Designing a minibinder for a cupin from Actinomycetes

The starting design is a helical minibinder of 68 residues that rests its second and third helices against the strands and loops of its target, a cupin from Actinomycetes. A prediction model supplies every structure and binding outcome described here, and none has been measured.

Target sequence: MSTQKQPTTATVKGPEEWFTGDAYFNAYYTGRAPSRVRLNLVRFTPGAHTAWHRHAVGQILHVTEGRGYVQSLGEDLVELHPGDTVYTPAGEWHWHGATADNFMCHLALWEAPTNSGDPETEWGDKLTDGQYPTDTTHTTS

Starting binder sequence: MSKREEAADLLRRASSAAPRLDPPIRRQFRAELARIASRIRRRGGRLDDNDVDQLLIVARWALRKARR

The two are predicted to dock like this:
């Protein structure tokens, strides 16, 4: 057993059921027992975003490039920039994605739950037109 | 065709299509390419798999936008 560089994984496109616009995933590491960790790179094209969802153990996002949003149900929109780290608590409904005018890339870190019956991720509805900010440019100048 | 060759081909095509993009979309395309180029230069000019994947995504996105 030794420290090893993890192999490159194939890029997978996020399913239309759970994503608006184009989102792409690379699995960087999937923990093997006793580890339950999941680490992905996620890339969004401008305007692309997730449906509402929640994680059994919560999720950490760490933004590497671009600009994005995250919003928990019932809370204010939070704009994301490179270097930002966000934790979405276990069971909290949220969505995230790129701004309308930028690409966004982030690491996503979460864990498989210890209870085998709990889903790692529970997906809700896609955002409706009024929920995603449609004008993020500084066009009023 | 290799992933690198595909990225080069798509990028050439996207760049040729760029004058037909709406101005905000064209700015986004060029800004993202400049950001990728800057990252590559900071690493001494080597193009890694992550750069190739991002170039593919950006080029495909631009070509879709050029179709209306």
């Amino acid at each position: 057993m030794s420290t090893q560089k993890q192999p490159t994984t194939a890029t997978v496109k996020g399913p239309e059921e759970w994503f608006t616009g184009d989102a792409y995933f690379n699995a960087y590491y999937t923990g093997r027992a006793p580890s339950r960790v999941r680490l992905n790179l996620v890339r969004f094209t401008p305007g692309a975003h997730t449906a509402w969802h929640r994680h059994a153990v919560g999720q950490i996002l760490h933004v590497t490039e671009g600009r994005g949003y995250v919003q928990s149900l019932g809370e204010d929109l939070v704009e994301l920039h490179p270097g930002d780290t966000v934790y979405t608590p276990a069971g909290e409904w949220h969505w995230h994605g790129a701004t309308a005018d930028n690409f966004m890339c982030h690491l996503a870190l979460w864990e498989a739950p210890t209870n085998s019956g709990d889903p790692e991720t529970e997906w809700g509805d896609k955002l409706t037109d009024g929920q995603y900010p449609t004008d993020t440019t500084h066009t009023t100048s | 065709m290799s992933k690198r060759e595909e990225a080069a081909d798509l990028l050439r095509r996207a760049s040729s299509a760029a004058p037909r993009l709406d101005p905000p979309i064209r700015r986004q395309f060029r800004a993202e390419l400049a950001r990728i180029a800057s990252r590559i230069r900071r690493r001494g000019g080597r193009l890694d798999d992550n750069d190739v994947d991002q170039l593919l995504i950006v080029a495909r996105w631009a070509l879709r936008k050029a179709r209306r």

From helix 2, Gln28 lies against the target's Pro46 and Asp101, Glu32 touches its Phe103, and Arg35 forms a salt bridge with its Glu65. From helix 3, Asp49 and Asp53 hydrogen-bond to the target's Thr8 and Thr11, and Asn50 and Gln54 to its Arg43. Further along, Ile57 packs against the target's Tyr24 and Arg43, Val58 against its Phe103, and Trp61 against its Thr45, Pro46 and Phe103, while Arg64 pairs with its Asp22. Each trial mutates the template, meaning the best binder so far, and is compared with it.

1. What happens on changing Val58 to Leu in helix 3? The mutation is predicted to be strongly deleterious. Valine sits against the target's Phe103, but the leucine variant has no reliable modelled placement. The longer side chain may not fit beside the ring, and the template keeps valine.

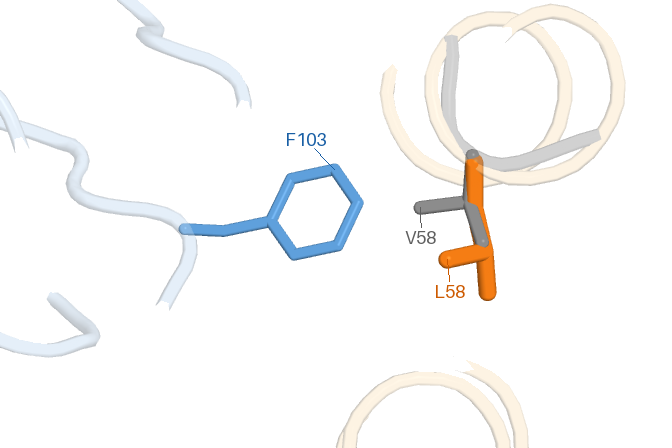
Val58 to Leu is overlaid on the template's pose beside target Phe103, with the old side chain gray, the new one orange and target residues blue. Dashes in these pictures mark polar contacts in a single prediction; some don't hold up in repeat predictions, and the text doesn't count them.

2. How does Pro24 to Arg, in helix 2, fare? It is predicted to be beneficial and enters the template. Proline makes no lasting contact, whereas arginine forms a salt bridge with the target's Asp101, to which the binder's Gln28 now hydrogen-bonds. A long, positive side chain plausibly suits this acidic loop residue.

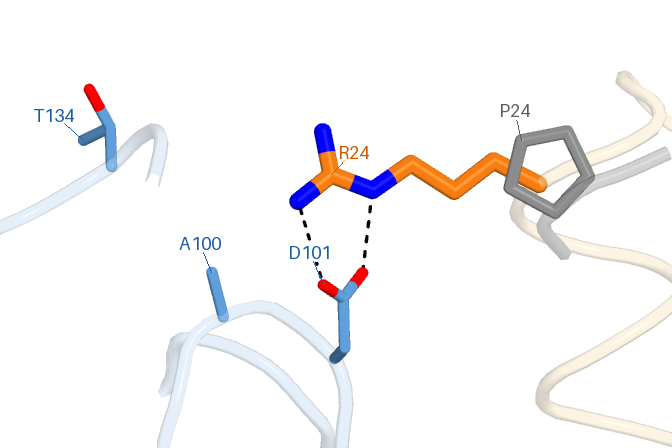
Pro24 to Arg is shown with target Ala100, Asp101 and Thr134.

3. What follows from Arg39 to Gln, Ile57 to Ala and Val58 to Ala together? The predicted effect is strongly deleterious, so none is kept. In the template, Arg39 of helix 2 pairs with the target's Glu65, Ile57 covers its Tyr24 and Arg43, and Val58 meets its Phe103. The variant cannot be positioned with confidence. Lost charge or lost hydrophobic bulk could be responsible.

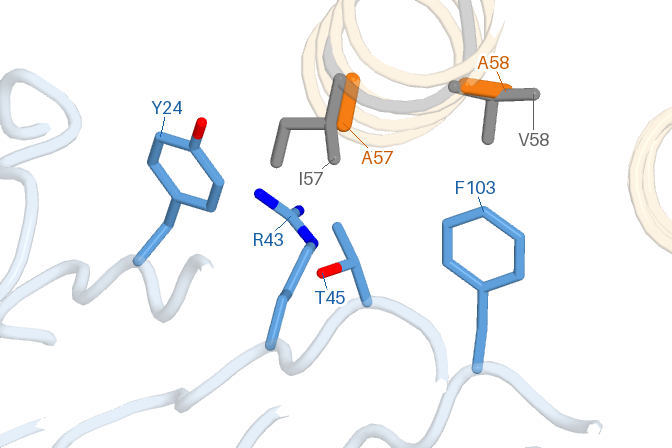
Ile57 to Ala and Val58 to Ala are overlaid on the template's pose near target Tyr24, Arg43, Thr45 and Phe103.

4. What about Glu32 to Ser, Arg35 to Val and Asp49 to Glu? This set is predicted to be highly deleterious and is dropped. Beforehand, Glu32 leans on the target's Phe103, Arg35 only grazes its Glu65, and Asp49 hydrogen-bonds to its Thr8. Shortening the first two and lengthening the third leaves no dependable binding arrangement, and the cause cannot be singled out.

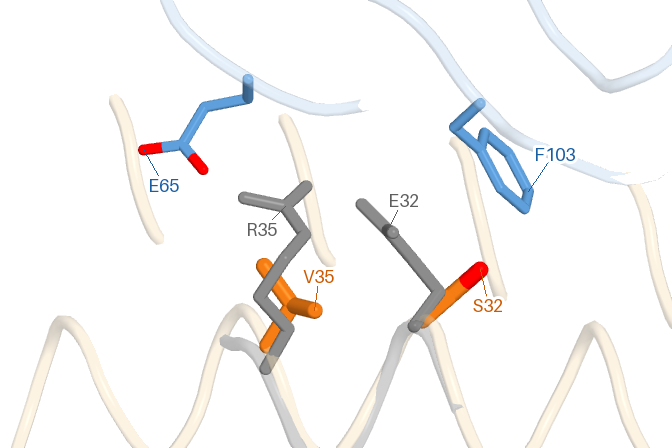
Arg35 to Val and Glu32 to Ser are overlaid on the template's pose near target Glu65 and Phe103.

5. What does Gln28 to Ile do in helix 2? The prediction is beneficial, and isoleucine is carried forward. Glutamine touches the target's Pro46 and hydrogen-bonds to its Asp101 and Ala100 backbone. Isoleucine instead packs against Asp101 and Phe103, while the binder's Arg24 takes over the bond to Ala100. Nonpolar contact with the aromatic ring probably helps, especially when a neighbour supplies the polar bond.

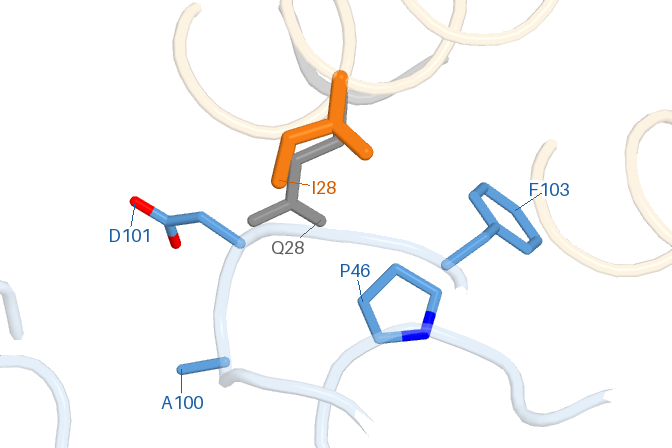
Gln28 to Ile is shown with target Pro46, Ala100, Asp101 and Phe103.

6. How do Arg24 to Lys, Glu32 to Ile and Asp53 to Tyr work together? They are predicted to be severely deleterious, and the template stands. The original residues engage the target's Ala100 and Asp101, its Phe103, and its Thr11, respectively. The variant finds no convincing position. A bulky tyrosine might crowd the interface, but either other mutation could be responsible.

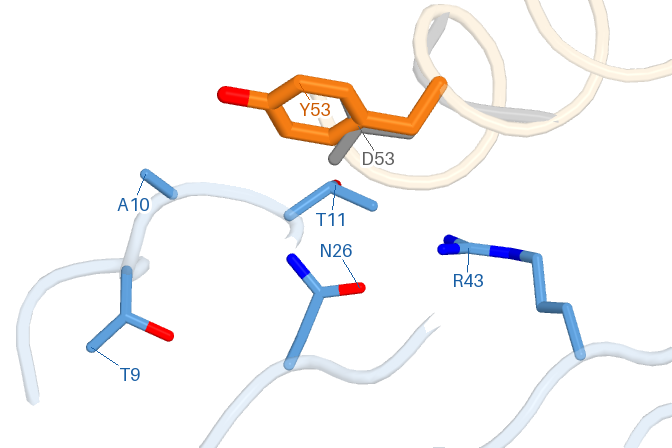
Asp53 to Tyr is overlaid on the template's pose near target Thr9, Ala10, Thr11, Asn26 and Arg43.

7. What is the effect of Gln54 to Ser in helix 3? It is predicted to be neutral, so glutamine stays for now. Both side chains hydrogen-bond to the target's Arg43, which suggests that a small hydroxyl can do the job of the longer amide.

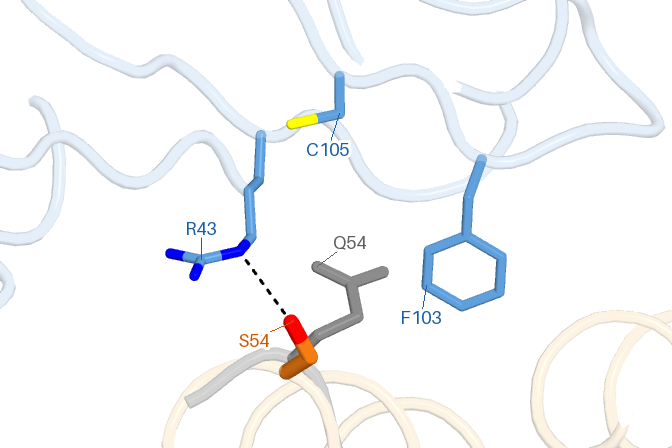
Gln54 to Ser is shown with target Arg43, Phe103 and Cys105.

8. What comes of Asp22 to Leu, in a binder loop, with Asn50 to Gln and Gln54 to Leu? The combination is predicted to be deleterious and is set aside. Binder position 22 makes no persistent contact either way. Gln50 bonds to the target's Tyr28 in place of its Arg43, Leu54 merely packs against Arg43, and Ile57 loses touch with it. Stripping hydrogen-bond partners from this arginine is a likely cost.

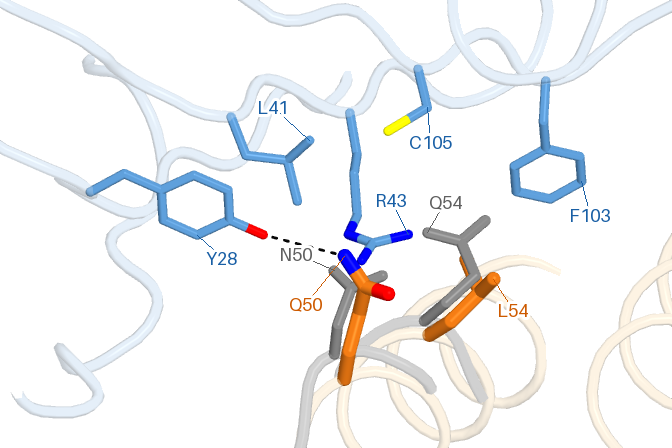
Asn50 to Gln and Gln54 to Leu are shown with target Tyr28, Leu41, Arg43, Phe103 and Cys105.

9. What if the mutations are Arg24 to Asp, Ile28 to Val and Asp53 to Val? The predicted result is neutral, and the template is unchanged. Asp24 gives up the bonds to the target's Ala100 and Asp101, while Val28 preserves the packing on its Asp101 and Phe103. Val53 trades a hydrogen bond to the target's Thr11 for packing on Thr11 and Arg43, and Asn50 loses its backbone hydrogen bond with Arg43. New packing may offset the losses; either way, Arg24 appears dispensable in this combination.

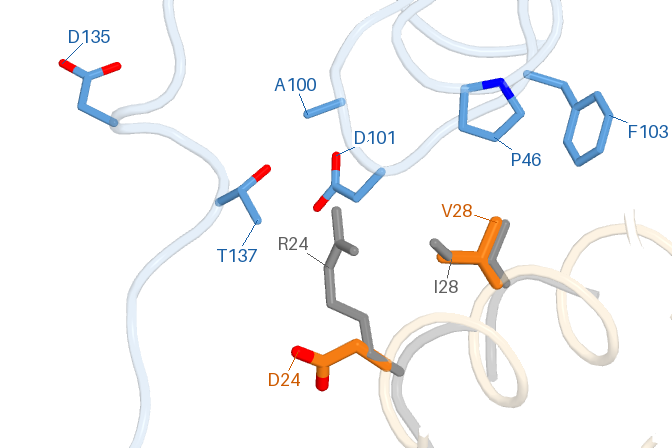
Ile28 to Val and Arg24 to Asp are shown with target Pro46, Ala100, Asp101 and Phe103.

10. Where do Arg24 to Tyr, Arg42 to Lys and Val58 to Pro lead? A strongly deleterious effect is predicted, and all are discarded. Tyr24 hydrogen-bonds to the target's Asp101 but lacks the salt bridge and the Ala100 bond. Position 42, in helix 2, stays out of contact, and Pro58 still touches the target's Phe103. Elsewhere, Glu32 and Arg35 approach the target's Glu65, and Asn50 loses its backbone bond with Arg43. Proline may distort helix 3, though its effect is not isolated.

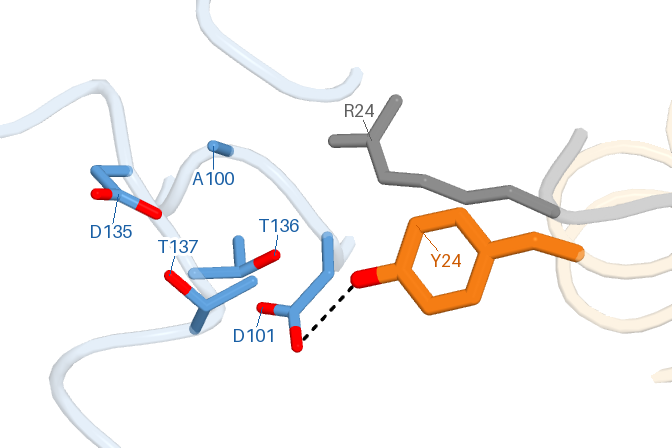
Arg24 to Tyr is shown with target Ala100, Asp101, Asp135, Thr136 and Thr137.

11. How does helix 3 respond to Asn50 to His, Gln54 to Ser and Arg64 to Lys? The set is predicted to be beneficial and becomes the template. His50 and Ser54 retain the hydrogen bonds to the target's Arg43, Lys64 retains the salt bridge with its Asp22, and Arg35 gains packing on its Glu65. Serine alone was neutral, so the gain presumably involves the other mutations, but such similar contacts explain little.

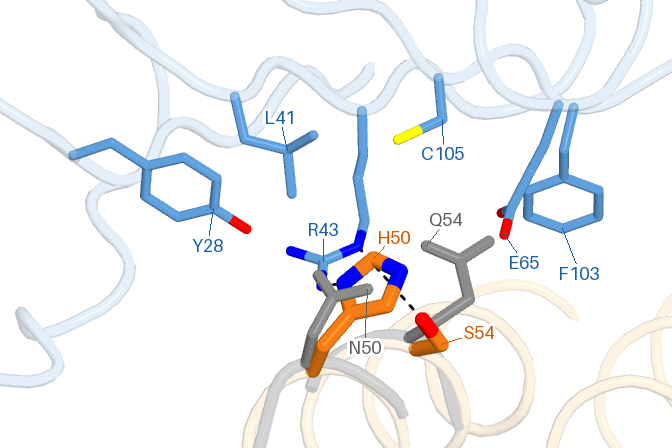
Asn50 to His and Gln54 to Ser are shown with target Tyr28, Leu41, Arg43 and Glu65.

12. What does Val58 to Ala do by itself? The prediction is neutral, and valine remains. Alanine still reaches the target's Phe103, so this position seems to tolerate shrinking better than growing. In hindsight, the loss in trial 3 more likely involves the mutations at Arg39 or Ile57.

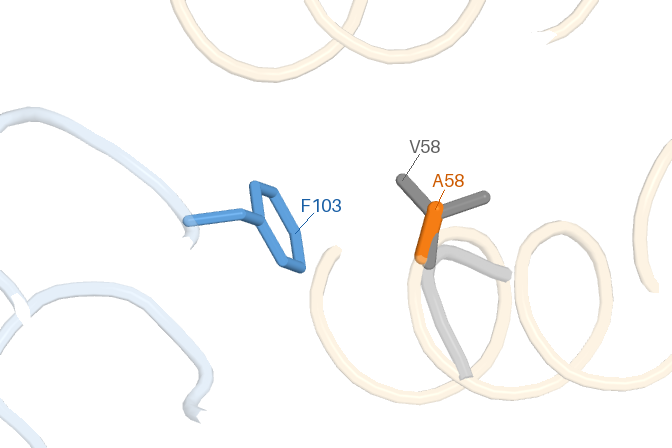
Val58 to Ala is shown beside target Phe103.

13. What happens with Ile28 to Lys? It is predicted to be strongly deleterious, so isoleucine stays. Lysine gains a salt bridge with the target's Asp101 and a hydrogen bond to its Ala100 backbone, but leaves Phe103, and the binder's Arg24 loses its own Ala100 bond. The two positive side chains may compete for one site while giving up useful nonpolar packing.

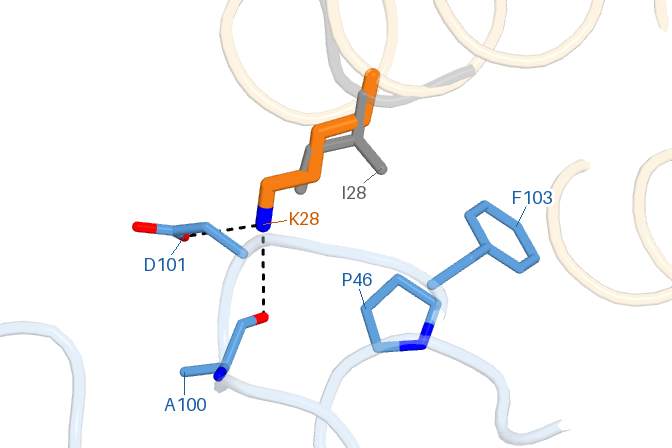
Ile28 to Lys is shown with target Pro46, Ala100, Asp101 and Phe103.

14. What of Val52 to Ala and Ala59 to Ser in helix 3, with Arg68 to Gln at the binder's tail? Together they are predicted to be beneficial, and all join the template. None of these positions holds a contact before or after. However, His50 gains a hydrogen bond to the target's Glu65, Arg35 loses its packing and salt bridge there, and Glu32 sits near that like charge. A subtle shift in seating is possible, but the contacts give no clear explanation.

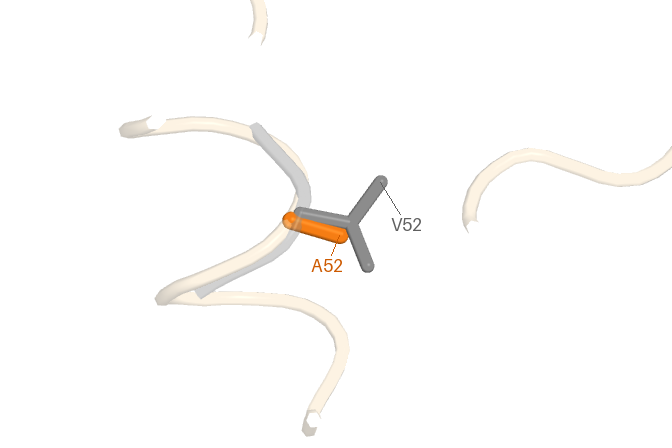
Val52 to Ala is shown, with no target residue close enough to draw.

15. How do Ala8 to Arg, Ile25 to Arg and Val58 to Ala compare with the template? They are predicted to be neutral and are not adopted. Position 8 in helix 1 and position 25 in helix 2 make no stable contact with either side chain, and Ala58 again preserves the contact with the target's Phe103.

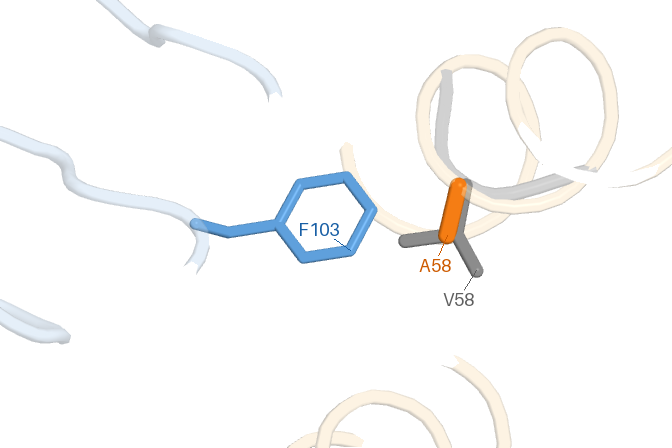
Val58 to Ala is shown next to target Phe103.

16. And Ala8 to Arg alone? This is predicted to be neutral, leaving the template as it is. Neither residue engages the target, so the added charge probably has nothing to act on.

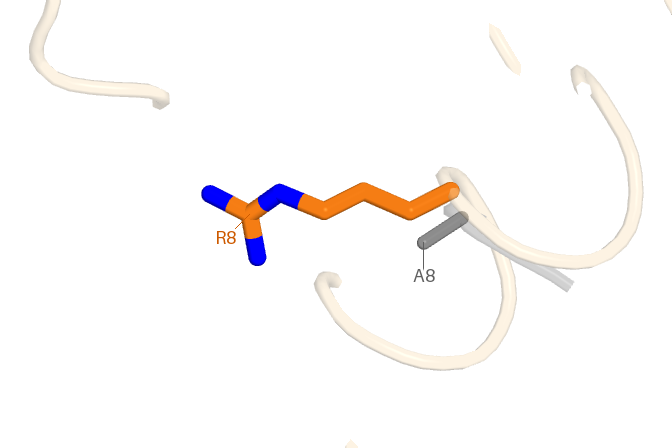
Ala8 to Arg is shown, with no target residue within drawing range.

17. What does Glu32 to Gly do in helix 2? The mutation is predicted to be deleterious, and glutamate is retained. Glycine removes the like charge near the target's Glu65, but also the packing on its Phe103, and His50 loses its bond to Glu65. Lost packing and a more flexible helix may outweigh any relief from repulsion.

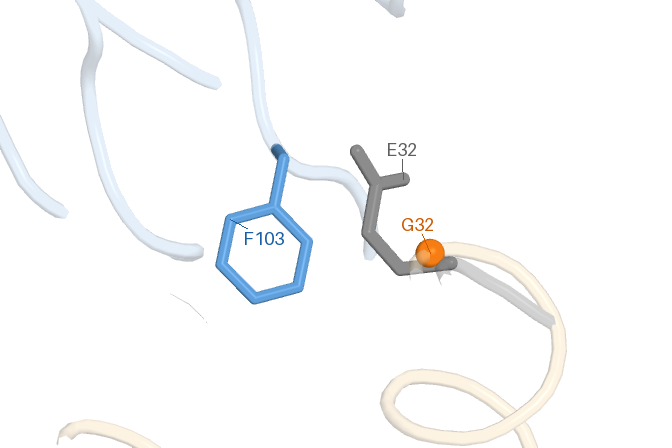
Glu32 to Gly is shown beside target Phe103.

The best design overall comes from trial 14. It carries Arg24, Ile28, His50, Ala52, Ser54, Ser59, Lys64 and Gln68, has a confidently modelled interface, and is predicted to be a large improvement on the start.

Final binder sequence: MSKREEAADLLRRASSAAPRLDPRIRRIFRAELARIASRIRRRGGRLDDHDADSLLIVSRWALKKARQ

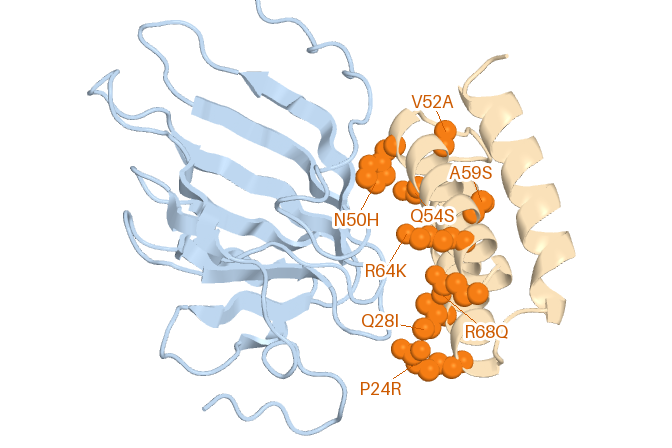
The final complex is shown with the target pale blue, the binder pale orange, and side chains that differ from the start as orange spheres.

What does this target want from a binder? The predictions favor covering its Phe103 with a branched nonpolar residue at binder position 28, a side chain such as glutamate at 32, and valine or alanine at 58. Trp61 completes this patch, although it was never varied. Around the target's Arg43, they favor hydrogen-bonding residues at 50 and 54, such as histidine and serine, with Ile57 packed alongside. Positive side chains at 24, 39 and 64 meet the target's Asp101, Glu65 and Asp22, though only Arg24 was tested alone, and it could be replaced in one combination. Asp49 and Asp53 contact the target's Thr8 and Thr11, with valine at 53 also tolerated in that combination.

The predictions argue against leucine at 58, lysine at 28 and glycine at 32. Less certainly, since these came in groups, they discourage proline in helix 3 and removing the hydrogen bonds to the target's Arg43. An added salt bridge is no guarantee of better predicted binding if it costs contact with the target's Phe103.